Ranking antibody variants against the copper chaperone CopZ

The target is the bacterial copper chaperone CopZ: MTKKIYIKGMTCDHCVRRVENSLKAIEGVSSVKVDLQGKVATVELSKDVKDDEFVRAIDDAGYEVTKIE

The starting binder is an antibody Fv: VH: QVQLVESGGGVVRPGRSLRLSCAASGFTFSDHKMNWVRQAPGKGLEWVAYISSSGSIKYYRDSVKGRFTISRDDSKNTLYLQMNSLRTEDTAVYYCAREGLGDPPLGTGNQGLDVWGLGTTVTVSS VL: DIVMTQSPLSLSVTPGEPASISCRSSQSLLSLFGNNRLDWYLQKPGHSPQLLIYLASKRFSGVPDRFSGSGSGTEYTLKISRVEAEDVGVYYCMQRVSVRKTFGQGTKLEIK

Here is the predicted structure of the unmutated complex.
Amino acid sequence: MTKKIYIKGMTCDHCVRRVENSLKAIEGVSSVKVDLQGKVATVELSKDVKDDEFVRAIDDAGYEVTKIE
Amino acid sequence: QVQLVESGGGVVRPGRSLRLSCAASGFTFSDHKMNWVRQAPGKGLEWVAYISSSGSIKYYRDSVKGRFTISRDDSKNTLYLQMNSLRTEDTAVYYCAREGLGDPPLGTGNQGLDVWGLGTTVTVSS
Amino acid sequence: DIVMTQSPLSLSVTPGEPASISCRSSQSLLSLFGNNRLDWYLQKPGHSPQLLIYLASKRFSGVPDRFSGSGSGTEYTLKISRVEAEDVGVYYCMQRVSVRKTFGQGTKLEIK
């Protein structure tokens, strides 16, 4: 199962690494791919993960989720 | 200079609706996540709702979910709380609160609720 | 939801003496990036709340240095080194690990 997480404030390669690390730390996330130009992270899920876990992780990294689909 | 001013409170009977407004000035409203926090008479602070700076991510405390809607109009620098199906337990002073922008080493939103309005009183009684 | 428990709920202090308020959370407030996502607020009588301490230990702009915060994980402390009359009010801790926020019950500080 995959989800796309759209992120505001992610503007550099350092930002990509922070987002990757934050999302990988969530239990049930098996992989993360971040597209800096698209302002989106794609996550692969091994179990059901509530959307507010992604919102928490991105907020903690210093950015903002704008959409999850 | 930085200021939040709530309005729209009043006395209403249970089951009725009210719309609260929070007018922001002195800062770039569209940069900030916003919250509503309430305080029942003689009681502590209770978080009510959150809205992201984009306006697309919204969260509510469980007791108001489905009845209250938070929204923002960045062109008017205004935060809203639509309160439907009001109950006596919704009686409180309602504050709007701004999330502070982060210090660069600390990230965004890191200063907590750094600016609060004066509050607007909602009384729900028979 | 994360439960925040404050103690004491009431505190009576002689002016010039120290005060200490504890806040305990039902789960860790420590972030992946090393921030303890816990704030302290003061509500003076008849006023709206005001931010004192953010991220457990950082003083907000304009807050006197007699206020300090410490703690990590699930246990946090607000200290006032010498209480003044203007410090009277109710102190709240608040967690913001996520966008959902939870306040402690409040600690009322009074002058003896």
């Amino acid at each position: 199962m995959t989800k796309k997480i759209y992120i505001k404030g992610m503007t550099c390669d350092h930002c990509v690494r922070r987002v990757e690390n934050s999302l990988k730390a969530i239990e049930g996330v098996s992989s993360v791919k971040v597209d800096l130009q698209g302002k989106v992270a794609t996550v692969e899920l091994s179990k059901d993960v509530k959307d507010d876990e992604f919102v928490r992780a991105i907020d903690d990294a210093g950015y903002e989720v704008t959409k999850i689909e | 200079q930085v200021q939040l001013v709530e309005s729209g409170g009043g006395v209403v009977r249970p089951g009725r609706s009210l719309r609260l407004s929070c007018a922001a000035s002195g800062f770039t409203f569209s940069d900030h996540k916003m919250n509503w926090v309430r305080q029942a008479p003689g009681k502590g602070l209770e978080w009510v709702a959150y809205i992201s700076s984009s306006g697309s991510i919204k969260y509510y405390r469980d007791s108001v979910k489905g009845r209250f809607t938070i929204s923002r109009d960045d062109s008017k620098n205004t935060l809203y709380l639509q309160m439907n199906s009001l109950r006596t337990e919704d009686t409180a002073v309602y504050y709007c609160a701004r999330e502070g922008l982060g210090d660069p080493p600390l990230g965004t939103g890191n200063q907590g609720l750094d600016v609060w309005g004066l509050g607007t009183t909602v009384t729900v009684s028979s | 939801d994360i439960v925040m428990t404050q103690s004491p709920l009431s505190l009576s202090v002689t002016p010039g003496e120290p005060a200490s308020i504890s806040c305990r959370s039902s789960q860790s407030l420590l972030s992946l990036f090393g921030n303890n996502r816990l704030d302290w607020y003061l509500q003076k009588p008849g006023h709206s709340p005001q931010l004192l301490i953010y991220l457990a230990s950082k003083r907000f702009s304009g807050v006197p240095d007699r206020f300090s915060g410490s703690g990590s994980g699930t246990e946090y402390t607000l200290k006032i080194s010498r209480v003044e009359a203007e410090d009277v009010g109710v102190y709240y801790c608040m967690q913001r690990v996520s966008v959902r926020k939870t306040f402690g019950q409040g600690t009322k500080l009074e002058i003896k």

The site spans a helix bearing His14, Arg18 and Ser22, a largely acidic helix running through Asp52, Val55, Arg56, Asp59 and Asp60, a short loop, and strands carrying Lys8, Glu64 and Thr66. Antibody residues take H: or L: for the heavy or light chain, each numbered sequentially, and target residues have no prefix. All structures and outcomes here are computed, and none has been tested experimentally. Each trial edits the parent, the best design so far.

Trial 1. What does L:F33L + L:V97Y do to the starting design?

Prediction: The pair is expected to help and becomes the parent. L:Leu33 keeps the phenylalanine's packing against Ser22, Asp60 and Ala61, exchanging Arg18 for Asn21. L:Tyr97 lies against Arg56 as valine did, but adds a hydrogen bond to it. Tyrosine plausibly suits an arginine because it offers both a flat surface and a polar group, though either edit could be responsible.

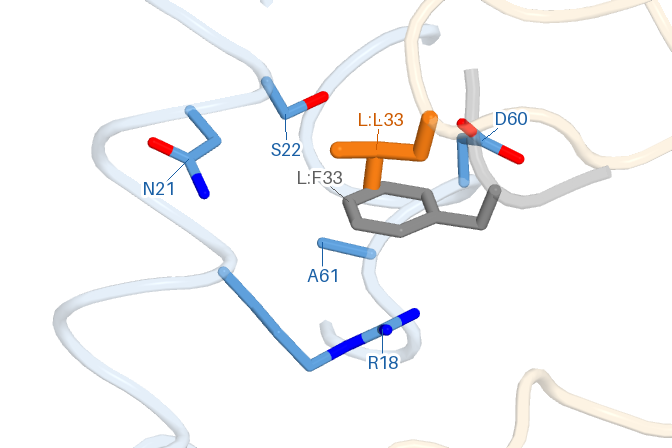
L:F33L beside Arg18, Asn21, Ser22, Asp60 and Ala61, with the old side chain gray, the new one orange and target residues blue. Dashes in these pictures mark polar contacts in a single prediction; the text counts only contacts that most of the models share.

Trial 2. How does H:S54V + H:G109P compare?

Prediction: It is expected to help, and both edits carry forward. In CDR-H2, H:Val54 gives up serine's side-chain hydrogen bond to Glu64 but keeps the backbone bond and the contact with Thr66. In CDR-H3, a glycine that only grazed Gly62 becomes a proline resting on Asp60. Added nonpolar contact or a stiffer loop may account for the gain.

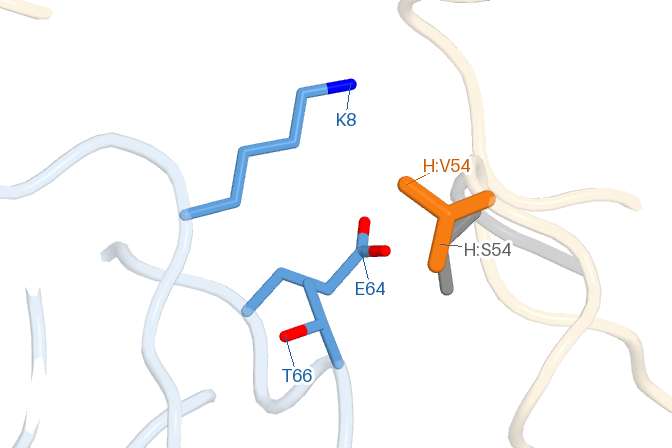
H:S54V with Lys8, Glu64 and Thr66.

Trial 3. What follows from H:K33N?

Prediction: This edit is expected to hurt badly, so the parent stays. H:Lys33 in CDR-H1 forms a salt bridge with Asp59 and lies along Glu64. The shorter, neutral asparagine loses the bridge and scarcely reaches Glu64, suggesting that this acidic patch needs a long, positive side chain.

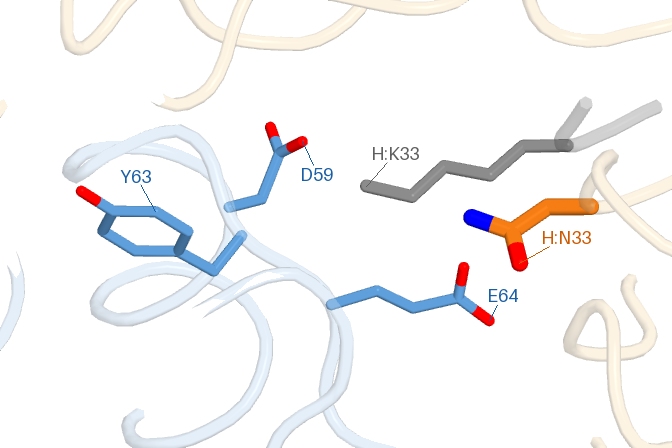
H:K33N with Asp59, Tyr63 and Glu64.

Trial 4. What about H:D31G + H:S56D?

Prediction: The pair is expected to hurt and is dropped. Position H:31 only brushes Lys8 with either residue. H:Ser56, however, hydrogen-bonds to the Thr66 backbone, and aspartate loses that bond, while H:Ser52 comes away from Glu64. Removal of the hydroxyl is the likelier cause, although the edits are not separated.

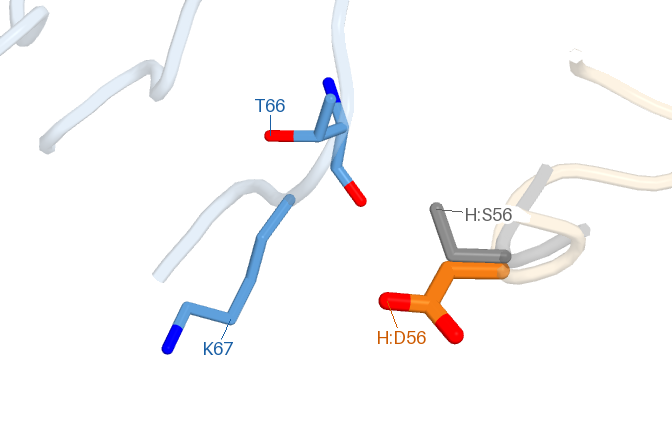
H:S56D with Thr66 and Lys67.

Trial 5. Does L:N35H change anything?

Prediction: Little difference is expected, and the parent is retained. L:Asn35 in CDR-L1 touches Asp60 and hydrogen-bonds to it. Histidine does both and also bonds to the Asp60 backbone. Either polar side chain seems able to serve here, and the extra bond brings no evident benefit.

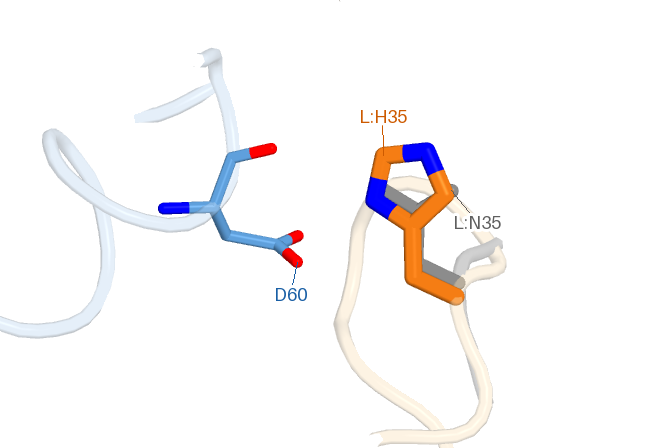
L:N35H next to Asp60.

Trial 6. How does H:S53N fare?

Prediction: It is expected to hurt greatly and is discarded. H:Ser53 hydrogen-bonds to both Lys8 and Glu64, whereas asparagine holds Glu64 but loses Lys8. A compact hydroxyl that can both donate and accept may fit between these opposite charges in a way the larger amide cannot.

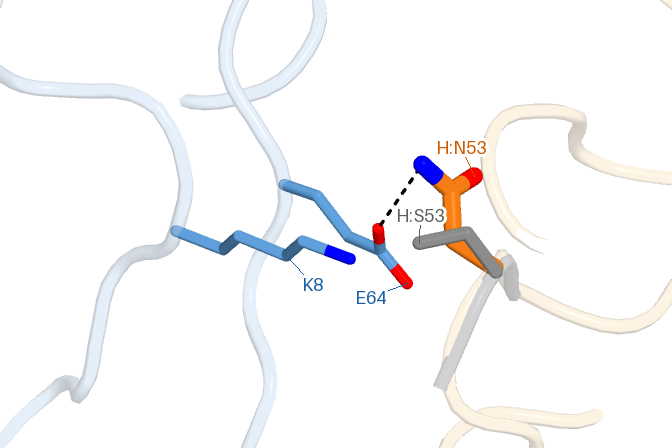
H:S53N with Lys8 and Glu64.

Trial 7. What is the effect of L:L32A?

Prediction: The edit is expected to help, giving a new parent. L:Leu32 sits against Ala25, while alanine only skims Ala25 and Asp60. Elsewhere, H:Pro104 gains a backbone hydrogen bond to Arg18 and L:Val99 meets Arg56. The local contacts do not explain the gain, but trimming the leucine may let other loops settle closer.

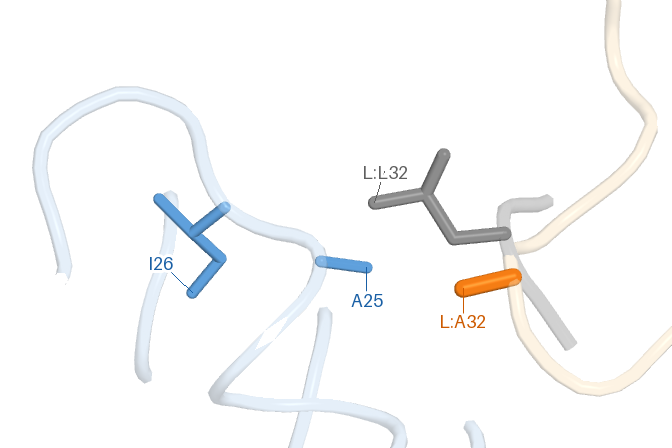
L:L32A with Ala25 and Ile26.

Trial 8. Where does H:S53Y + H:Y59N rank?

Prediction: Far below the parent, as these edits are expected to hurt severely. H:Tyr53 lies across Lys8, Glu64 and Thr66 without any of serine's hydrogen bonds, and its neighbour H:Val54 loses the backbone bond to Glu64. H:Asn59 still bonds to Asp52 but lacks the ring's packing against Asp52 and Val55. Both edits may contribute, and trial 6 makes the loss of serine a strong suspect.

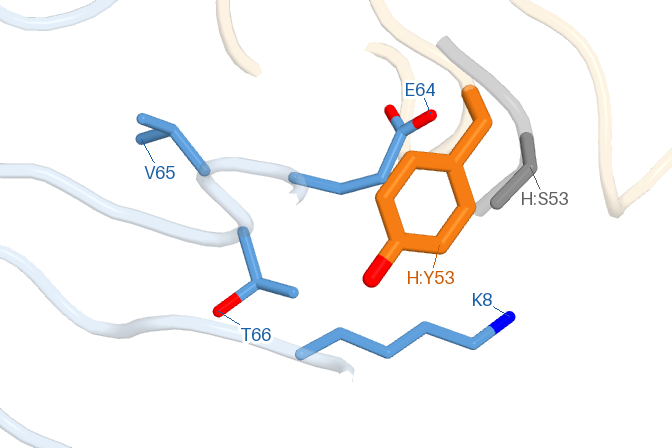
H:S53Y with Lys8, Glu64, Val65 and Thr66.

Trial 9. What happens with H:I57L + H:P105A?

Prediction: Together they are expected to hurt, and neither is kept. H:Ile57 touches both Val55 and Val65, but leucine reaches only Val65, and hydrogen bonds to Glu64, Asp52 and Arg56 disappear elsewhere. Position H:105 makes only glancing contact before and after. Isoleucine's branching may therefore be the better match for this small hydrophobic patch.

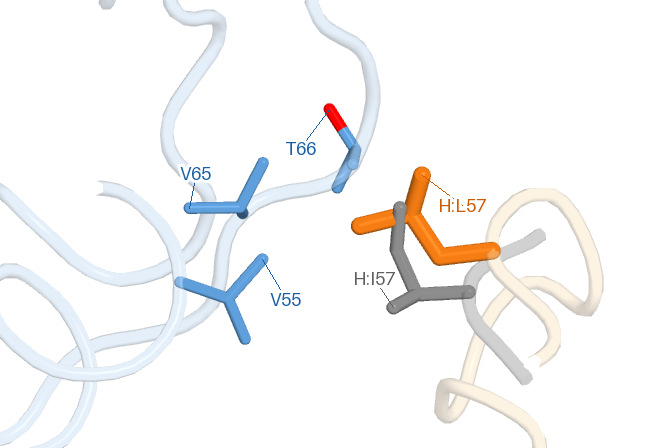
H:I57L with Val55, Val65 and Thr66.

Trial 10. How does the design respond to H:V54T + L:V99L?

Prediction: No real change is expected, so the parent stands. H:Thr54 keeps valine's Lys8 contact and backbone bond, adding a hydrogen bond to Glu64 but losing the packing against Thr66. L:Leu99 stays on Val55 and trades Asp52 and Arg56 for Asp59. Both swaps may be tolerated, or their effects may cancel.

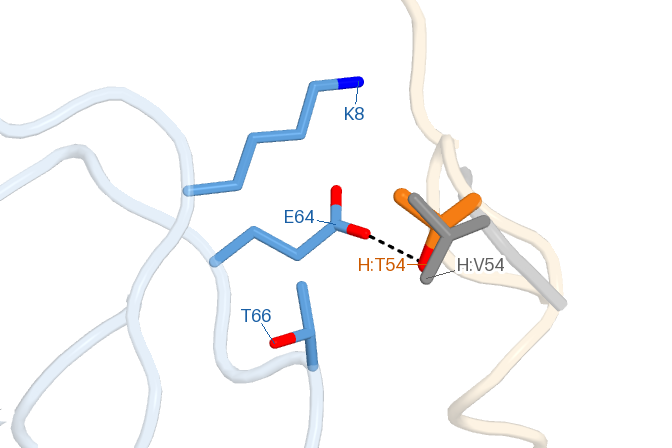
H:V54T with Lys8, Glu64 and Thr66.

Trial 11. What comes of H:P105F + L:R37K?

Prediction: The pair is expected to be roughly neutral and is not adopted. L:Arg37 forms salt bridges with Asp59 and Asp60, while lysine bridges only to Asp60. H:Phe105 remains at the fringe, near Thr11. A positive charge beside Asp60 may suffice, perhaps because H:Lys33 already pairs with Asp59.

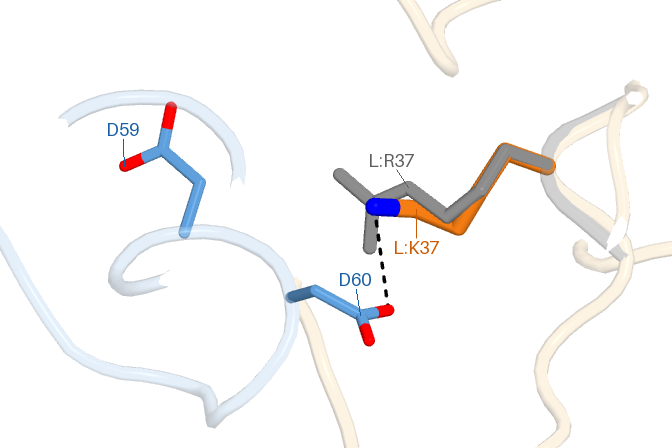
L:R37K with Asp59 and Asp60.

Trial 12. How does H:Y59A + H:G107R turn out?

Prediction: It is expected to hurt, leaving the parent in place. H:Ala59 loses tyrosine's hold on Asp52 and Val55, and H:Ile57 also leaves Val55. Where glycine merely grazed Arg18, H:Arg107 bonds to the Gly62 backbone and leans on Tyr63. These new contacts may fail to repay the missing ring, or the arginine may itself disturb the loop.

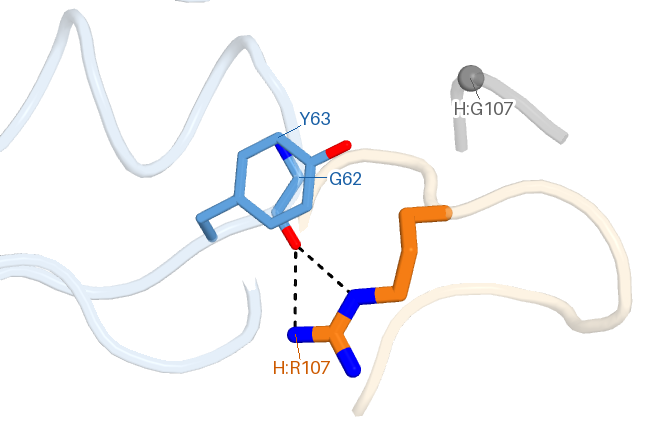
H:G107R with Gly62 and Tyr63, the old binder overlaid on the new pose.

Trial 13. What does H:G107D do alone?

Prediction: It is expected neither to help nor to hurt, and glycine stays. Aspartate turns a marginal contact into a salt bridge with Arg18 and a hydrogen bond to His14, while H:Pro104 loses its backbone bond to Arg18. That exchange, plus the cost of stripping water from charged groups, could leave no net gain.

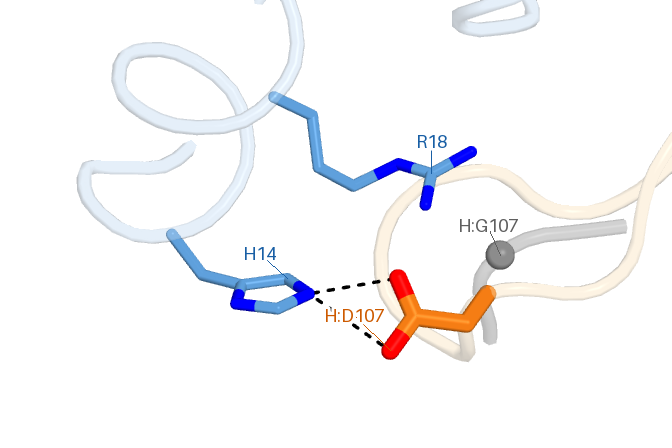
H:G107D with His14 and Arg18.

Trial 14. What is the outcome of H:Y59F + L:L33V?

Prediction: The combination is expected to hurt and is set aside. H:Phe59 preserves the ring packing but has no hydroxyl to bond with Asp52. The shorter L:Val33 keeps Ser22 and Asp60 while losing Asn21 and Ala61. Each edit removes a specific interaction, so the blame cannot be assigned to just one.

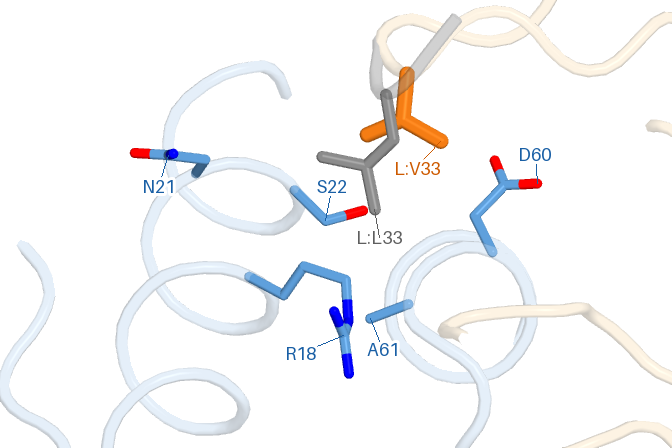
L:L33V with Arg18, Asn21, Ser22, Asp60 and Ala61.

Trial 15. How does H:S56T + H:P105A compare with the parent?

Prediction: It is expected to perform about equally and is not carried forward. H:Thr56 keeps serine's bond to the Thr66 backbone, which supports the reading of trial 4 that a hydroxyl matters here. H:Ala105 replaces proline's faint contacts with a backbone bond to His14. Its apparent harmlessness points to H:I57L as the likelier problem in trial 9.

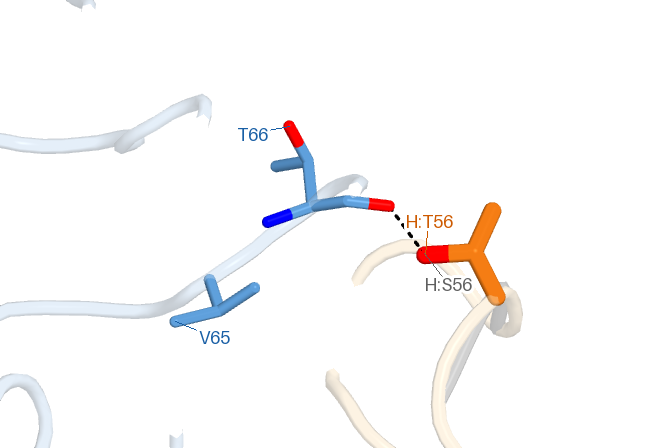
H:S56T with Val65 and Thr66.

The best design of the series is that of trial 7, carrying H:S54V + H:G109P + L:L32A + L:F33L + L:V97Y. It is predicted to be far better than the start, and its interface is modelled with confidence.

Its sequence is: VH: QVQLVESGGGVVRPGRSLRLSCAASGFTFSDHKMNWVRQAPGKGLEWVAYISSVGSIKYYRDSVKGRFTISRDDSKNTLYLQMNSLRTEDTAVYYCAREGLGDPPLGTPNQGLDVWGLGTTVTVSS VL: DIVMTQSPLSLSVTPGEPASISCRSSQSLLSALGNNRLDWYLQKPGHSPQLLIYLASKRFSGVPDRFSGSGSGTEYTLKISRVEAEDVGVYYCMQRYSVRKTFGQGTKLEIK

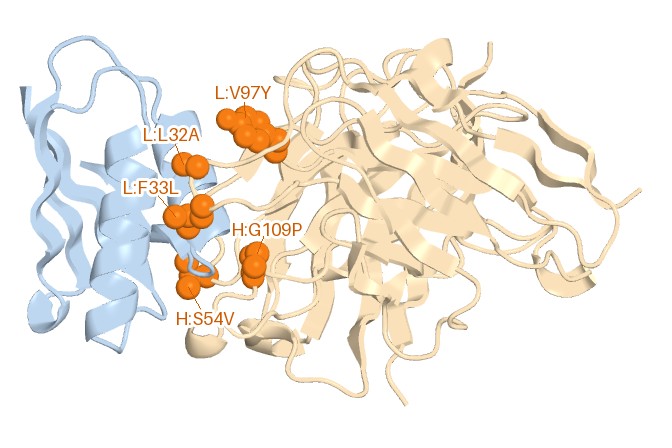
The whole final complex, with CopZ pale blue, the antibody pale orange and side chains that differ from the start as orange spheres.

Against CopZ, the predictions favor positive charge facing Asp59 and Asp60: lysine at H:33 above all, with arginine or lysine at L:37 and a hydrogen-bonding asparagine or histidine at L:35. Along the strands they favor small hydroxyl side chains, especially serine at H:53 for Lys8 and Glu64, and serine or threonine at H:56 for the Thr66 backbone.

On the less direct evidence of paired edits, they favor isoleucine at H:57 and tyrosine at H:59 around Val55, tyrosine at L:97 against Arg56, leucine at L:33 between the helices, valine or threonine at H:54 and proline at H:109. At L:32, a single edit shows a preference for alanine over leucine. The changes to avoid are a short, neutral residue at H:33, added bulk at H:53, and probably loss of the hydroxyl at H:56 or any trimming of H:Tyr59. Extra contacts from H:105 and H:107 bring no predicted advantage in the variants tried.